# Replacements in an antibody Fv against an HI0074 family protein

An arginine on one of the target's helices stood out in the binding site, where the antibody's CDR-H3 loop held it through a salt bridge, backbone hydrogen bonds and side-chain packing. The target was a bacterial nucleotidyltransferase substrate-binding protein of the HI0074 family. All structures and binding outcomes were computed, not measured.

Target sequence: MDNDVRWKQRLDNFRKAILQLTEFIEKPELNKFEKQGLIQCFEYTFELAWKTMKDYLEEQGFTIKSPRMAIQTGFQIQLLQDGHVWIDALEKRNLMAHTYDENLTNEAEGLIRTSYYAMLQALFCALEGMA

Starting Fv: VH: QVQLVQSGAEVKKPGASVKVSCKVSGYSITDLAVHWVRQAPGKGLEWMGGFEPVFDKIIYAQKFQGRVTMTEDTSTDTAYMELSSLRSEDTAVYYCATDNLESTSVSKLDPWGRGTLVTVSS VL: QSALTQPPSASGSPGQSVTISCTGTSSDVGGLSVISWYQQHPGKAPKLMIYETFKRPSGVPDRFSGSKSGNTASLTVSGLQAEDEADYYCSSYDSSKSIHVFGTGTKVTVL

In silico complex, binder last:
């Protein structure tokens, strides 16, 4: 299999995660349980995104030891267009997972809707175009 | 184990410049983002600037913009901070500190150099 | 960018707990922003004690803990020991501007 590489196999799971995230985004009003689901879906999708990117970059000959190295390298080779959004997401995702505070949950939903969803879609589209 | 070895103490007159060095050992400087932080006697920590890997450039704190230059020599794994037009209020201990690019965190500086005292007096 | 606000001093007896506050705004301390804490003994370089608001680097004892509520982050030192007498600084990182901001510092005295 000339193109049976790890990042292409992971890309399929990344696609499924984006589709599930899209279902949340397309619903404009979420109850508190759905907001928790959105946040969990974002965290899972973000994890798949950077790991798929890591596998792709390693195939290209880079050494990737962390999510931050994946983001840095992806930006430098123009796979990513907005490195600040990725670094902001990396910084904030851990607090998203550990809050029951309604204000923090609403902030997380806002960031996902306005910034992080488009960020994830852009990477997926870039990688899919190379598969 | 990353170690940061800074140059020795310096005494300068107002209007002069100083160039402090920070040699990295145990790690390649290209795997770190070096930052510079100063502390005037009896005062708190003040971030001066550092390397931002996403933009592949140095970001300077606004207060020091135009007076400070931060450079790196990858062949010797040494970072430099040069502060010009020195004034008495620039008397401080100057620290280098590192942000390890292999870390998942973007909000921490670890480890730090032992500091370089720069005294500005006439 | 203004320094983050800390009380200038705090004290406790051995075995007690001391909590140090770090107050900023919704854009630097509050919300989903993260905070680091540094310990500095006299004449020494700062040492990282807490990062990402709650996490301890390897080698930092679990009696050091971080928390946050609203626009105030806190460092708690439980089971206070003589070696905990030091200055403590909080710090935030503004990822949009790529800048670090330190707090004003708190001197902890062990009575």
């Amino acid at each position: 299999m000339d193109n049976d590489v790890r990042w292409k196999q992971r890309l399929d799971n990344f696609r499924k995660a984006i589709l599930q995230l899209t279902e949340f985004i397309e619903k404009p009003e979420l109850n508190k349980f759905e907001k928790q689901g959105l946040i969990q879906c974002f965290e899972y999708t973000f994890e798949l995104a950077w790991k798929t990117m890591k596998d792709y970059l390693e195939e290209q000959g880079f050494t990737i030891k962390s999510p931050r190295m994946a983001i840095q390298t992806g930006f430098q080779i123009q796979l990513l267009q907005d490195g600040h959004v990725w670094i902001d997401a990396l910084e904030k995702r851990n607090l998203m997972a550990h809050t029951y505070d309604e204000n923090l949950t609403n902030e997380a939903e806002g960031l996902i809707r306005t910034s992080y969803y488009a960020m994830l879609q852009a990477l997926f589209c870039a990688l899919e175009g190379m598969a | 184990q990353v170690q940061l070895v800074q140059s020795g103490a310096e005494v300068k007159k107002p209007g002069a410049s100083v160039k402090v060095s920070c040699k990295v050992s145990g790690y390649s400087i290209t795997d770190l983002a070096v930052h510079w932080v100063r502390q005037a006697p009896g005062k708190g920590l003040e971030w001066m600037g550092g390397f931002e890997p996403v933009f592949d450039k140095i970001i300077y704190a606004q207060k020091f913009q135009g007076r400070v230059t931060m450079t790196e020599d990858t062949s010797t794994d040494t970072a430099y901070m040069e502060l010009s037009s020195l004034r008495s209020e620039d008397t401080a201990v100057y620290y280098c500190a590192t942000d390890n690019l292999e870390s998942t965190s973007v909000s921490k500086l670890d480890p730090w150099g032992r500091g370089t005292l720069v005294t500005v007096s006439s | 960018q203004s320094a983050l606000t800390q009380p200038p001093s705090a004290s406790g007896s051995p075995g007690q707990s001391v909590t140090i506050s770090c107050t900023g705004t919704s854009s630097d301390v509050g919300g989903l922003s993260v905070i680091s804490w540094y310990q500095q003994h006299p004449g020494k370089a700062p040492k990282l004690m807490i990062y990402e608001t709650f996490k301890r680097p390897s080698g930092v004892p679990d009696r050091f803990s971080g928390s946050k509520s609203g626009n105030t982050a806190s460092l708690t030192v439980s089971g206070l020991q003589a070696e905990d007498e030091a200055d403590y600084y909080c710090s935030s990182y503004d990822s949009s501007k790529s800048i670090h901001v330190f707090g004003t510092g708190t001197k902890v005295t062990v009575l």

Numbering ran sequentially along each chain, without an antibody scheme. The arginine, target Arg68, paired with heavy-chain Asp99. Heavy-chain Val54 and Phe55 in CDR-H2 rested on target Phe75, while light-chain Leu32 in CDR-L1 lay in a patch around target Leu95 and Met96.

## Trial 1: heavy-chain Thr104Asp/light-chain Leu32Phe

Modelled with the target, the Thr104Asp/Leu32Phe variant seemed no different as a binder. In CDR-H3, Asp104 kept the threonine's contact with target Pro67 and added a salt bridge to target Arg93. Light-chain Phe32 covered the leucine's patch and reached target Leu104, but lost a backbone hydrogen bond to target Glu107. The replacements may have been individually neutral or may have cancelled out. The starting design remained the current lead.

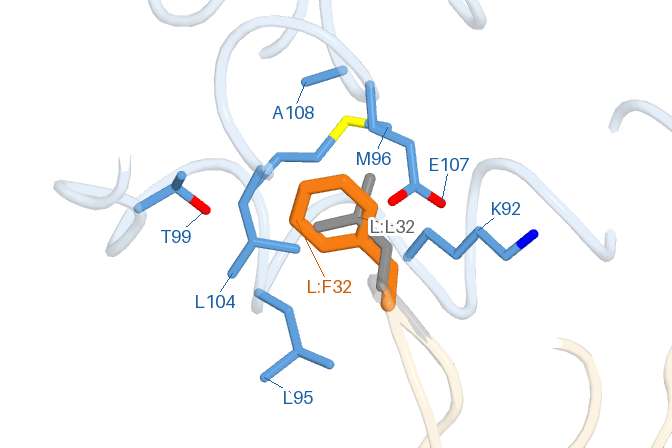
Light-chain Leu32Phe, with the old side chain gray, the new one orange, and target residues including Leu95, Met96 and Glu107 blue. Dashes in these pictures mark polar contacts in a single prediction; the text follows the consensus of the predictions, so the two can differ.

## Trial 2: light-chain Leu32Asn

Leu32Asn was predicted to reduce affinity sharply. The leucine had packed against target Lys92, Leu95, Met96, Glu107 and Ala108. With asparagine the complex could not be modelled reliably, so its contacts were unknown. A small polar amide was probably a poor match for this largely nonpolar surface.

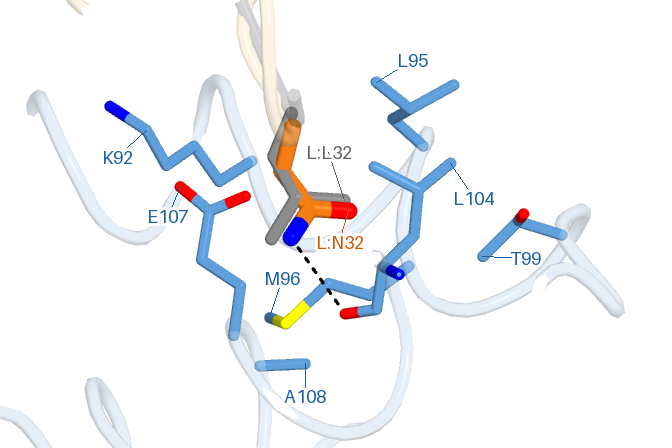
Light-chain Leu32Asn among target Lys92, Leu95, Met96 and Ala108.

## Trial 3: heavy-chain Glu52Asp/Asp56Leu

Against the current lead, Glu52Asp/Asp56Leu won on predicted affinity. Neither original CDR-H2 residue had touched the target consistently. Now the shorter Asp52 hydrogen-bonded to target His84, and Leu56 lay against target Gln76. Heavy-chain Val54 and light-chain Ser98 also gained contacts with target His84, although a few others disappeared, including that of Val54 with target Ile87. Engaging two idle positions plausibly helped, but this trial could not divide the credit. Both replacements were carried forward.

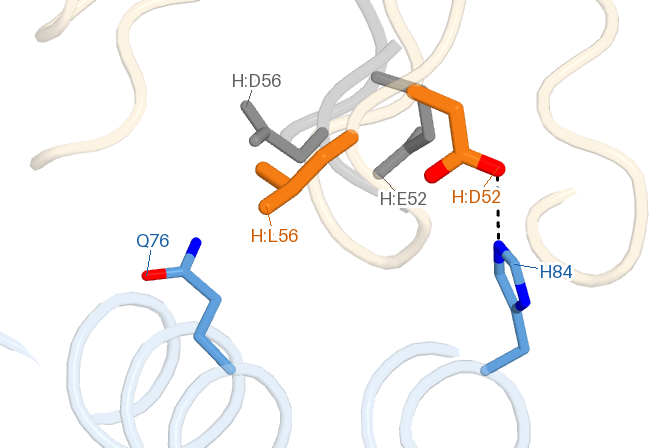
Heavy-chain Glu52Asp/Asp56Leu with target Gln76 and His84.

## Trial 4: heavy-chain Val54Leu

The Val54Leu replacement seemed to help binding in the model. Valine had touched target Phe75, Gly83 and His84; leucine kept these and extended to target Gln72 and Ile87. Its extra carbon probably let it fill the space between the helices more fully. The gain came despite lost hydrogen bonds from heavy-chain Asp52 to target His84 and from light-chain Ser95 to target Asp88. This variant became the current lead.

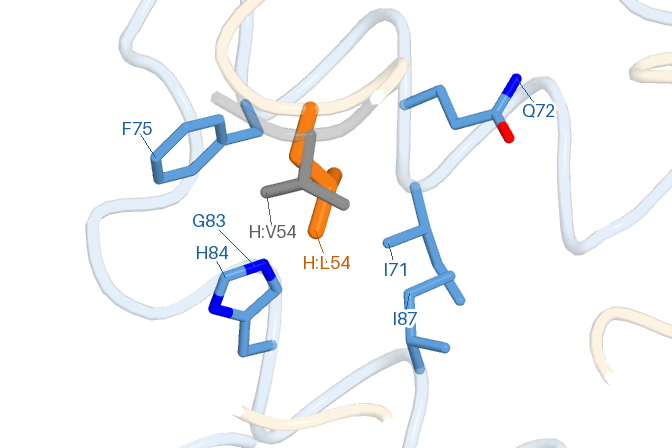
Heavy-chain Val54Leu with target Gln72, Phe75, His84 and Ile87.

## Trial 5: heavy-chain Leu54Phe

Carrying Leu54Phe, the Fv was expected to bind far less readily. The ring retained all of leucine's partners and added target Ile71, so the local contacts did not explain the drop. Elsewhere, heavy-chain Thr104 moved from target Leu90 to Pro67, and light-chain Ser96 lost its backbone hydrogen bond to target His84. The rigid ring may have been too bulky to fit without shifting other loops. Leucine was kept.

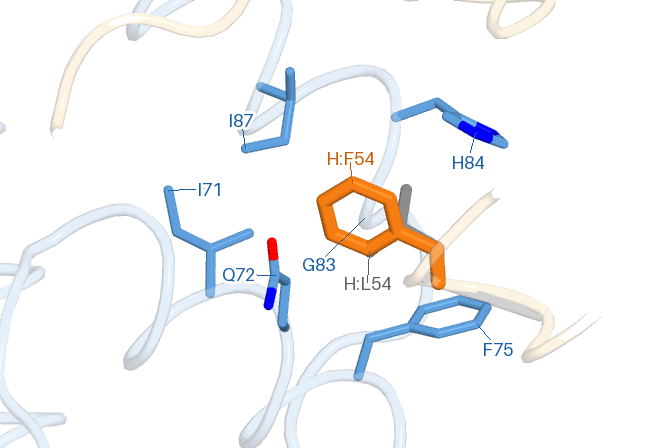
Heavy-chain Leu54Phe with target Ile71, Phe75, His84 and Ile87.

## Trial 6: heavy-chain Pro53Ser/light-chain Phe54Leu

In the modelled complex, Pro53Ser/Phe54Leu appeared to be a weaker binder. Heavy-chain Pro53 had packed against target Gln72 and made a backbone hydrogen bond to target Gln76, whereas serine offered only a hydrogen bond to Gln72. In CDR-L2, light-chain Phe54 had rested on target Leu95, which the smaller leucine scarcely reached. Either loss of packing could have been responsible.

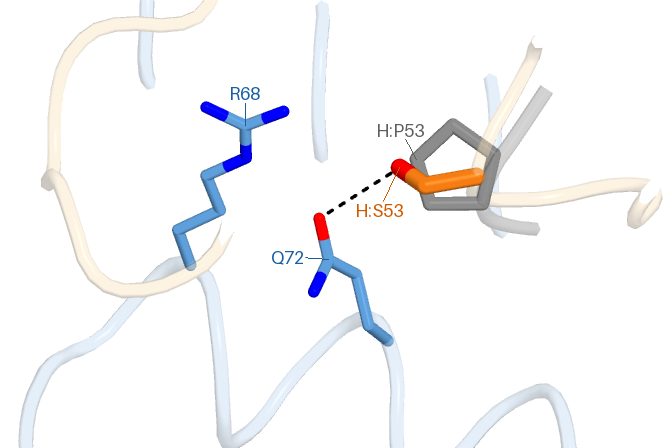
Heavy-chain Pro53Ser beside target Arg68 and Gln72.

## Trial 7: light-chain Gly31Trp

Gly31Trp was computed to lower affinity. This CDR-L1 glycine had only grazed the target. Tryptophan lay against target Asp101, Asn103 and Leu104 and made a backbone hydrogen bond to target Glu107. These added contacts did not account for the result; possibly the loop depended on glycine's backbone freedom.

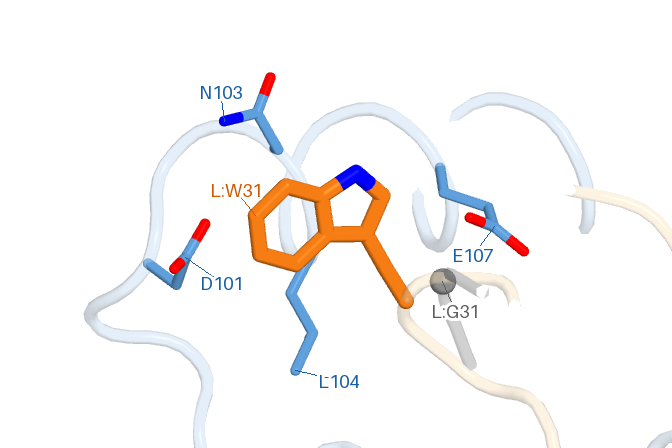
Light-chain Gly31Trp with target Asp101, Asn103, Leu104 and Glu107.

## Trial 8: heavy-chain Glu102Pro/Ser107Tyr

Glu102Pro/Ser107Tyr lost heavily to the current lead on predicted affinity. Proline preserved the glutamate's contacts with target Ser66 and Met69, but could only rest against target Lys65, where there had been a salt bridge. Tyr107, also in CDR-H3, replaced a barely engaged serine and packed against target Ile87 and Glu91, while heavy-chain Leu54 lost target Gln72 and Ile87. The missing charge, a stiffened loop or crowding by tyrosine could each have contributed.

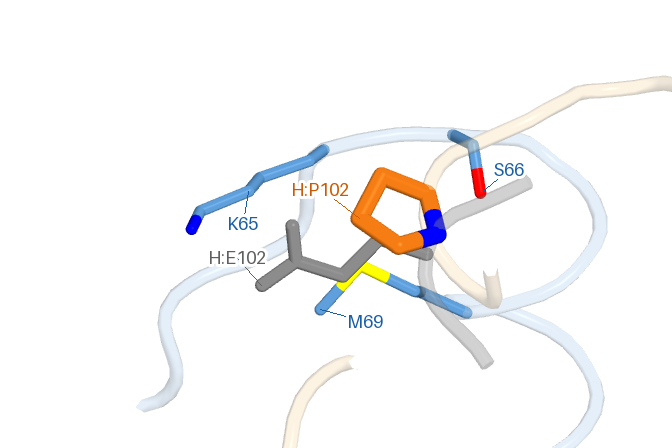
Heavy-chain Glu102Pro with target Lys65, Ser66 and Met69.

## Trial 9: heavy-chain Val106Ala

The Val106Ala replacement seemed to hurt modelled binding. This CDR-H3 valine had spanned target Arg68, Ile87 and Glu91. Alanine packed only against Arg68, with a backbone hydrogen bond to Glu91. Heavy-chain Leu54 and Leu56 also lost target Ile87 and Gln76, respectively. Hydrogen bonds regained elsewhere apparently could not make up for the missing nonpolar contact.

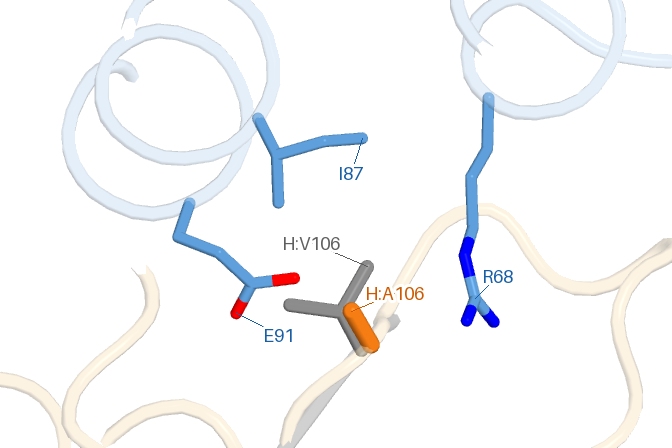
Heavy-chain Val106Ala with target Arg68, Ile87 and Glu91.

## Trial 10: heavy-chain Leu56Asp

With Leu56Asp, the Fv was predicted to bind less readily. Restoring the original aspartate removed the packing against target Gln76, and CDR-H3 contacts rearranged around target Ser66, Arg68 and Met69. This single reversal supported a contribution from Leu56 itself, probably because its longer, nonpolar side chain could lie along the glutamine.

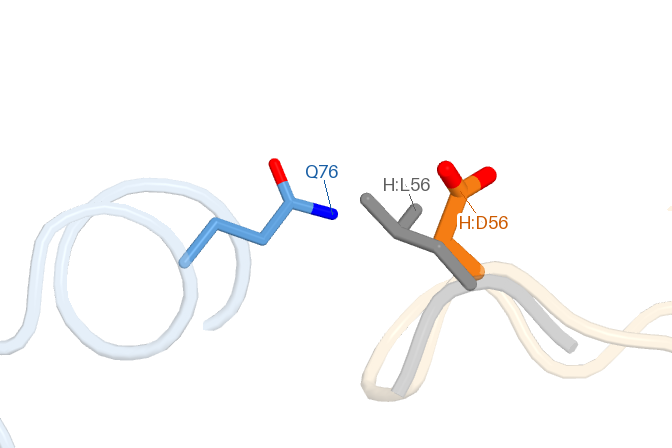
Heavy-chain Leu56Asp beside target Gln76.

## Trial 11: heavy-chain Asn100Gln

The modelled Asn100Gln variant bound about as well as the current lead. Both amides allowed the same backbone hydrogen bond to target Arg68, which may explain why side-chain length mattered little at this CDR-H3 position. Heavy-chain Val106 lost its contact with target Glu91 without evident cost. The replacement was not carried forward.

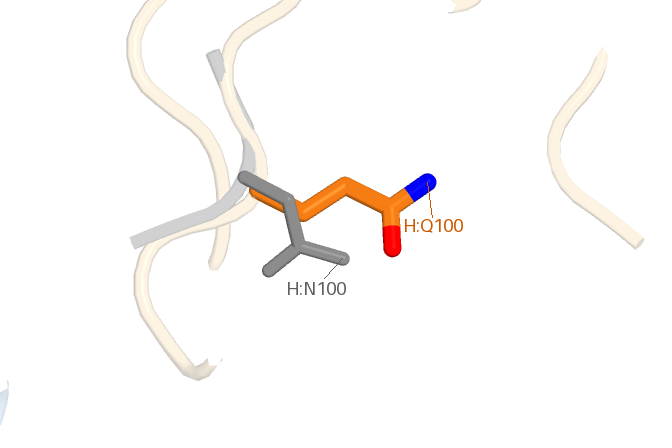
Heavy-chain Asn100Gln, with no target residue near enough to be drawn.

## Trial 12: heavy-chain Leu101Trp/light-chain Gly31His

Leu101Trp/Gly31His came out as affinity-reducing in the prediction. Both original residues had only brushed the target. Heavy-chain Trp101 packed against target Arg68, Gln72 and Ile87, and light-chain His31 hydrogen-bonded to target Glu107. However, heavy-chain Leu54 lost the same Gln72 and Ile87, suggesting that tryptophan competed with it for space. Removing the light-chain glycine might also have cost something, as in trial 7.

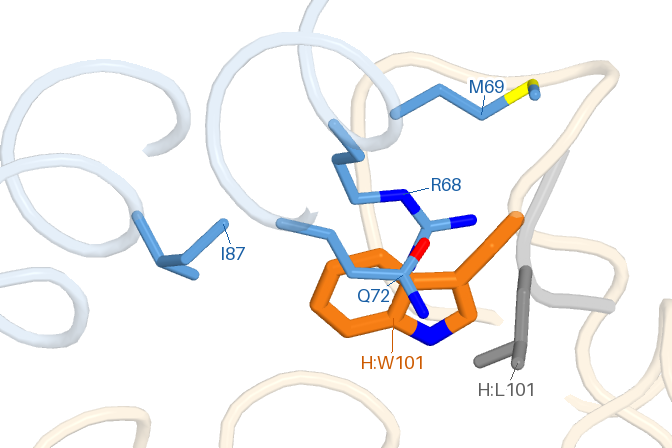
Heavy-chain Leu101Trp with target Arg68, Met69, Gln72 and Ile87.

## Trial 13: light-chain Leu32Tyr

Leu32Tyr fell behind the current lead on computed affinity. Tyrosine kept the leucine's packing partners and hydrogen-bonded to target Thr99 and the backbone of target Leu104. Like phenylalanine earlier, it gave up the backbone hydrogen bond to target Glu107. Burying the hydroxyl may have cost more than its bonds returned, though phenylalanine was an imperfect comparison because it had come with a second replacement.

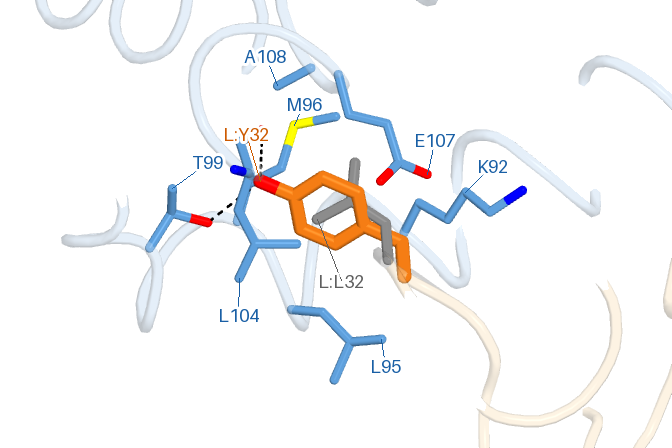
Light-chain Leu32Tyr with target Leu95, Thr99, Leu104 and Glu107.

## Trial 14: heavy-chain Asp52Gln

Asp52Gln appeared to harm predicted binding. In the current lead the aspartate only skimmed target His84, and glutamine found no lasting partner. A backbone hydrogen bond to that histidine also passed from light-chain Ser96 to Ser95. These small changes explained little, but a short side chain may have fitted better here, since the original glutamate had also failed to engage.

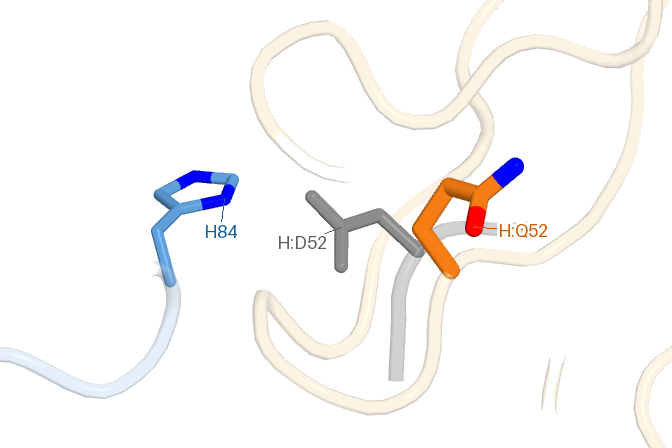
Heavy-chain Asp52Gln near target His84.

## Trial 15: heavy-chain Ser107Gly/light-chain Ser98Phe

Bearing Ser107Gly/Ser98Phe, the Fv was expected to bind less readily. Heavy-chain Ser107 had lightly touched target Glu91, as light-chain Ser98 in CDR-L3 had touched target His84. Neither new residue held a contact, and heavy-chain Thr104 lost target Leu90. The cause was unclear, though either replacement could have altered loop shape.

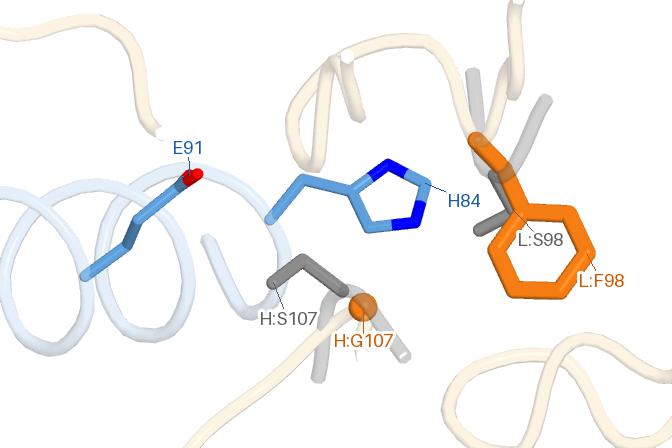
Heavy-chain Ser107Gly and light-chain Ser98Phe with target His84 and Glu91.

## The final design

The best design was that of trial 4, carrying heavy-chain Glu52Asp/Val54Leu/Asp56Leu. It was predicted to bind far better than the starting Fv, and its interface was modelled with confidence.

Final Fv: VH: QVQLVQSGAEVKKPGASVKVSCKVSGYSITDLAVHWVRQAPGKGLEWMGGFDPLFLKIIYAQKFQGRVTMTEDTSTDTAYMELSSLRSEDTAVYYCATDNLESTSVSKLDPWGRGTLVTVSS VL: QSALTQPPSASGSPGQSVTISCTGTSSDVGGLSVISWYQQHPGKAPKLMIYETFKRPSGVPDRFSGSKSGNTASLTVSGLQAEDEADYYCSSYDSSKSIHVFGTGTKVTVL

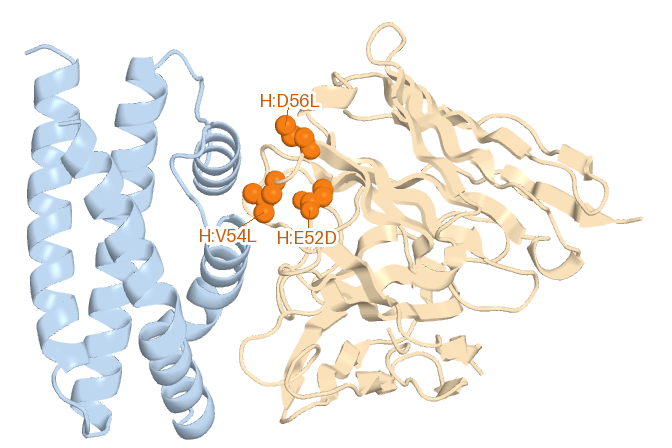
The final complex, with the target pale blue, the binder pale orange, and the heavy-chain Glu52Asp/Val54Leu/Asp56Leu side chains as orange spheres.

## What the predictions favored

In heavy-chain CDR-H2, the predictions favored medium-sized aliphatic side chains: Leu54 against target Phe75, His84 and Ile87, and Leu56 against target Gln76. Aspartate was preferred to glutamine at heavy-chain position 52, with neighboring Pro53 and Phe55 supplying further packing.

In heavy-chain CDR-H3, the favored design paired Asp99 and Glu102 with target Arg68 and Lys65, and set Val106 against target Arg68, Ile87 and Glu91. Neither acid was replaced alone, so their importance was inferred. The light chain contributed nonpolar packing around target Leu95 through Leu32 and Phe54.

The predictions argued against asparagine or tyrosine at light-chain position 32, bulk at light-chain position 31, phenylalanine at heavy-chain position 54, and trimming heavy-chain Val106. Aromatic replacements often added contacts without improving predicted binding, so this target seemed to favor side chains just large enough to reach its surface without displacing their neighbors.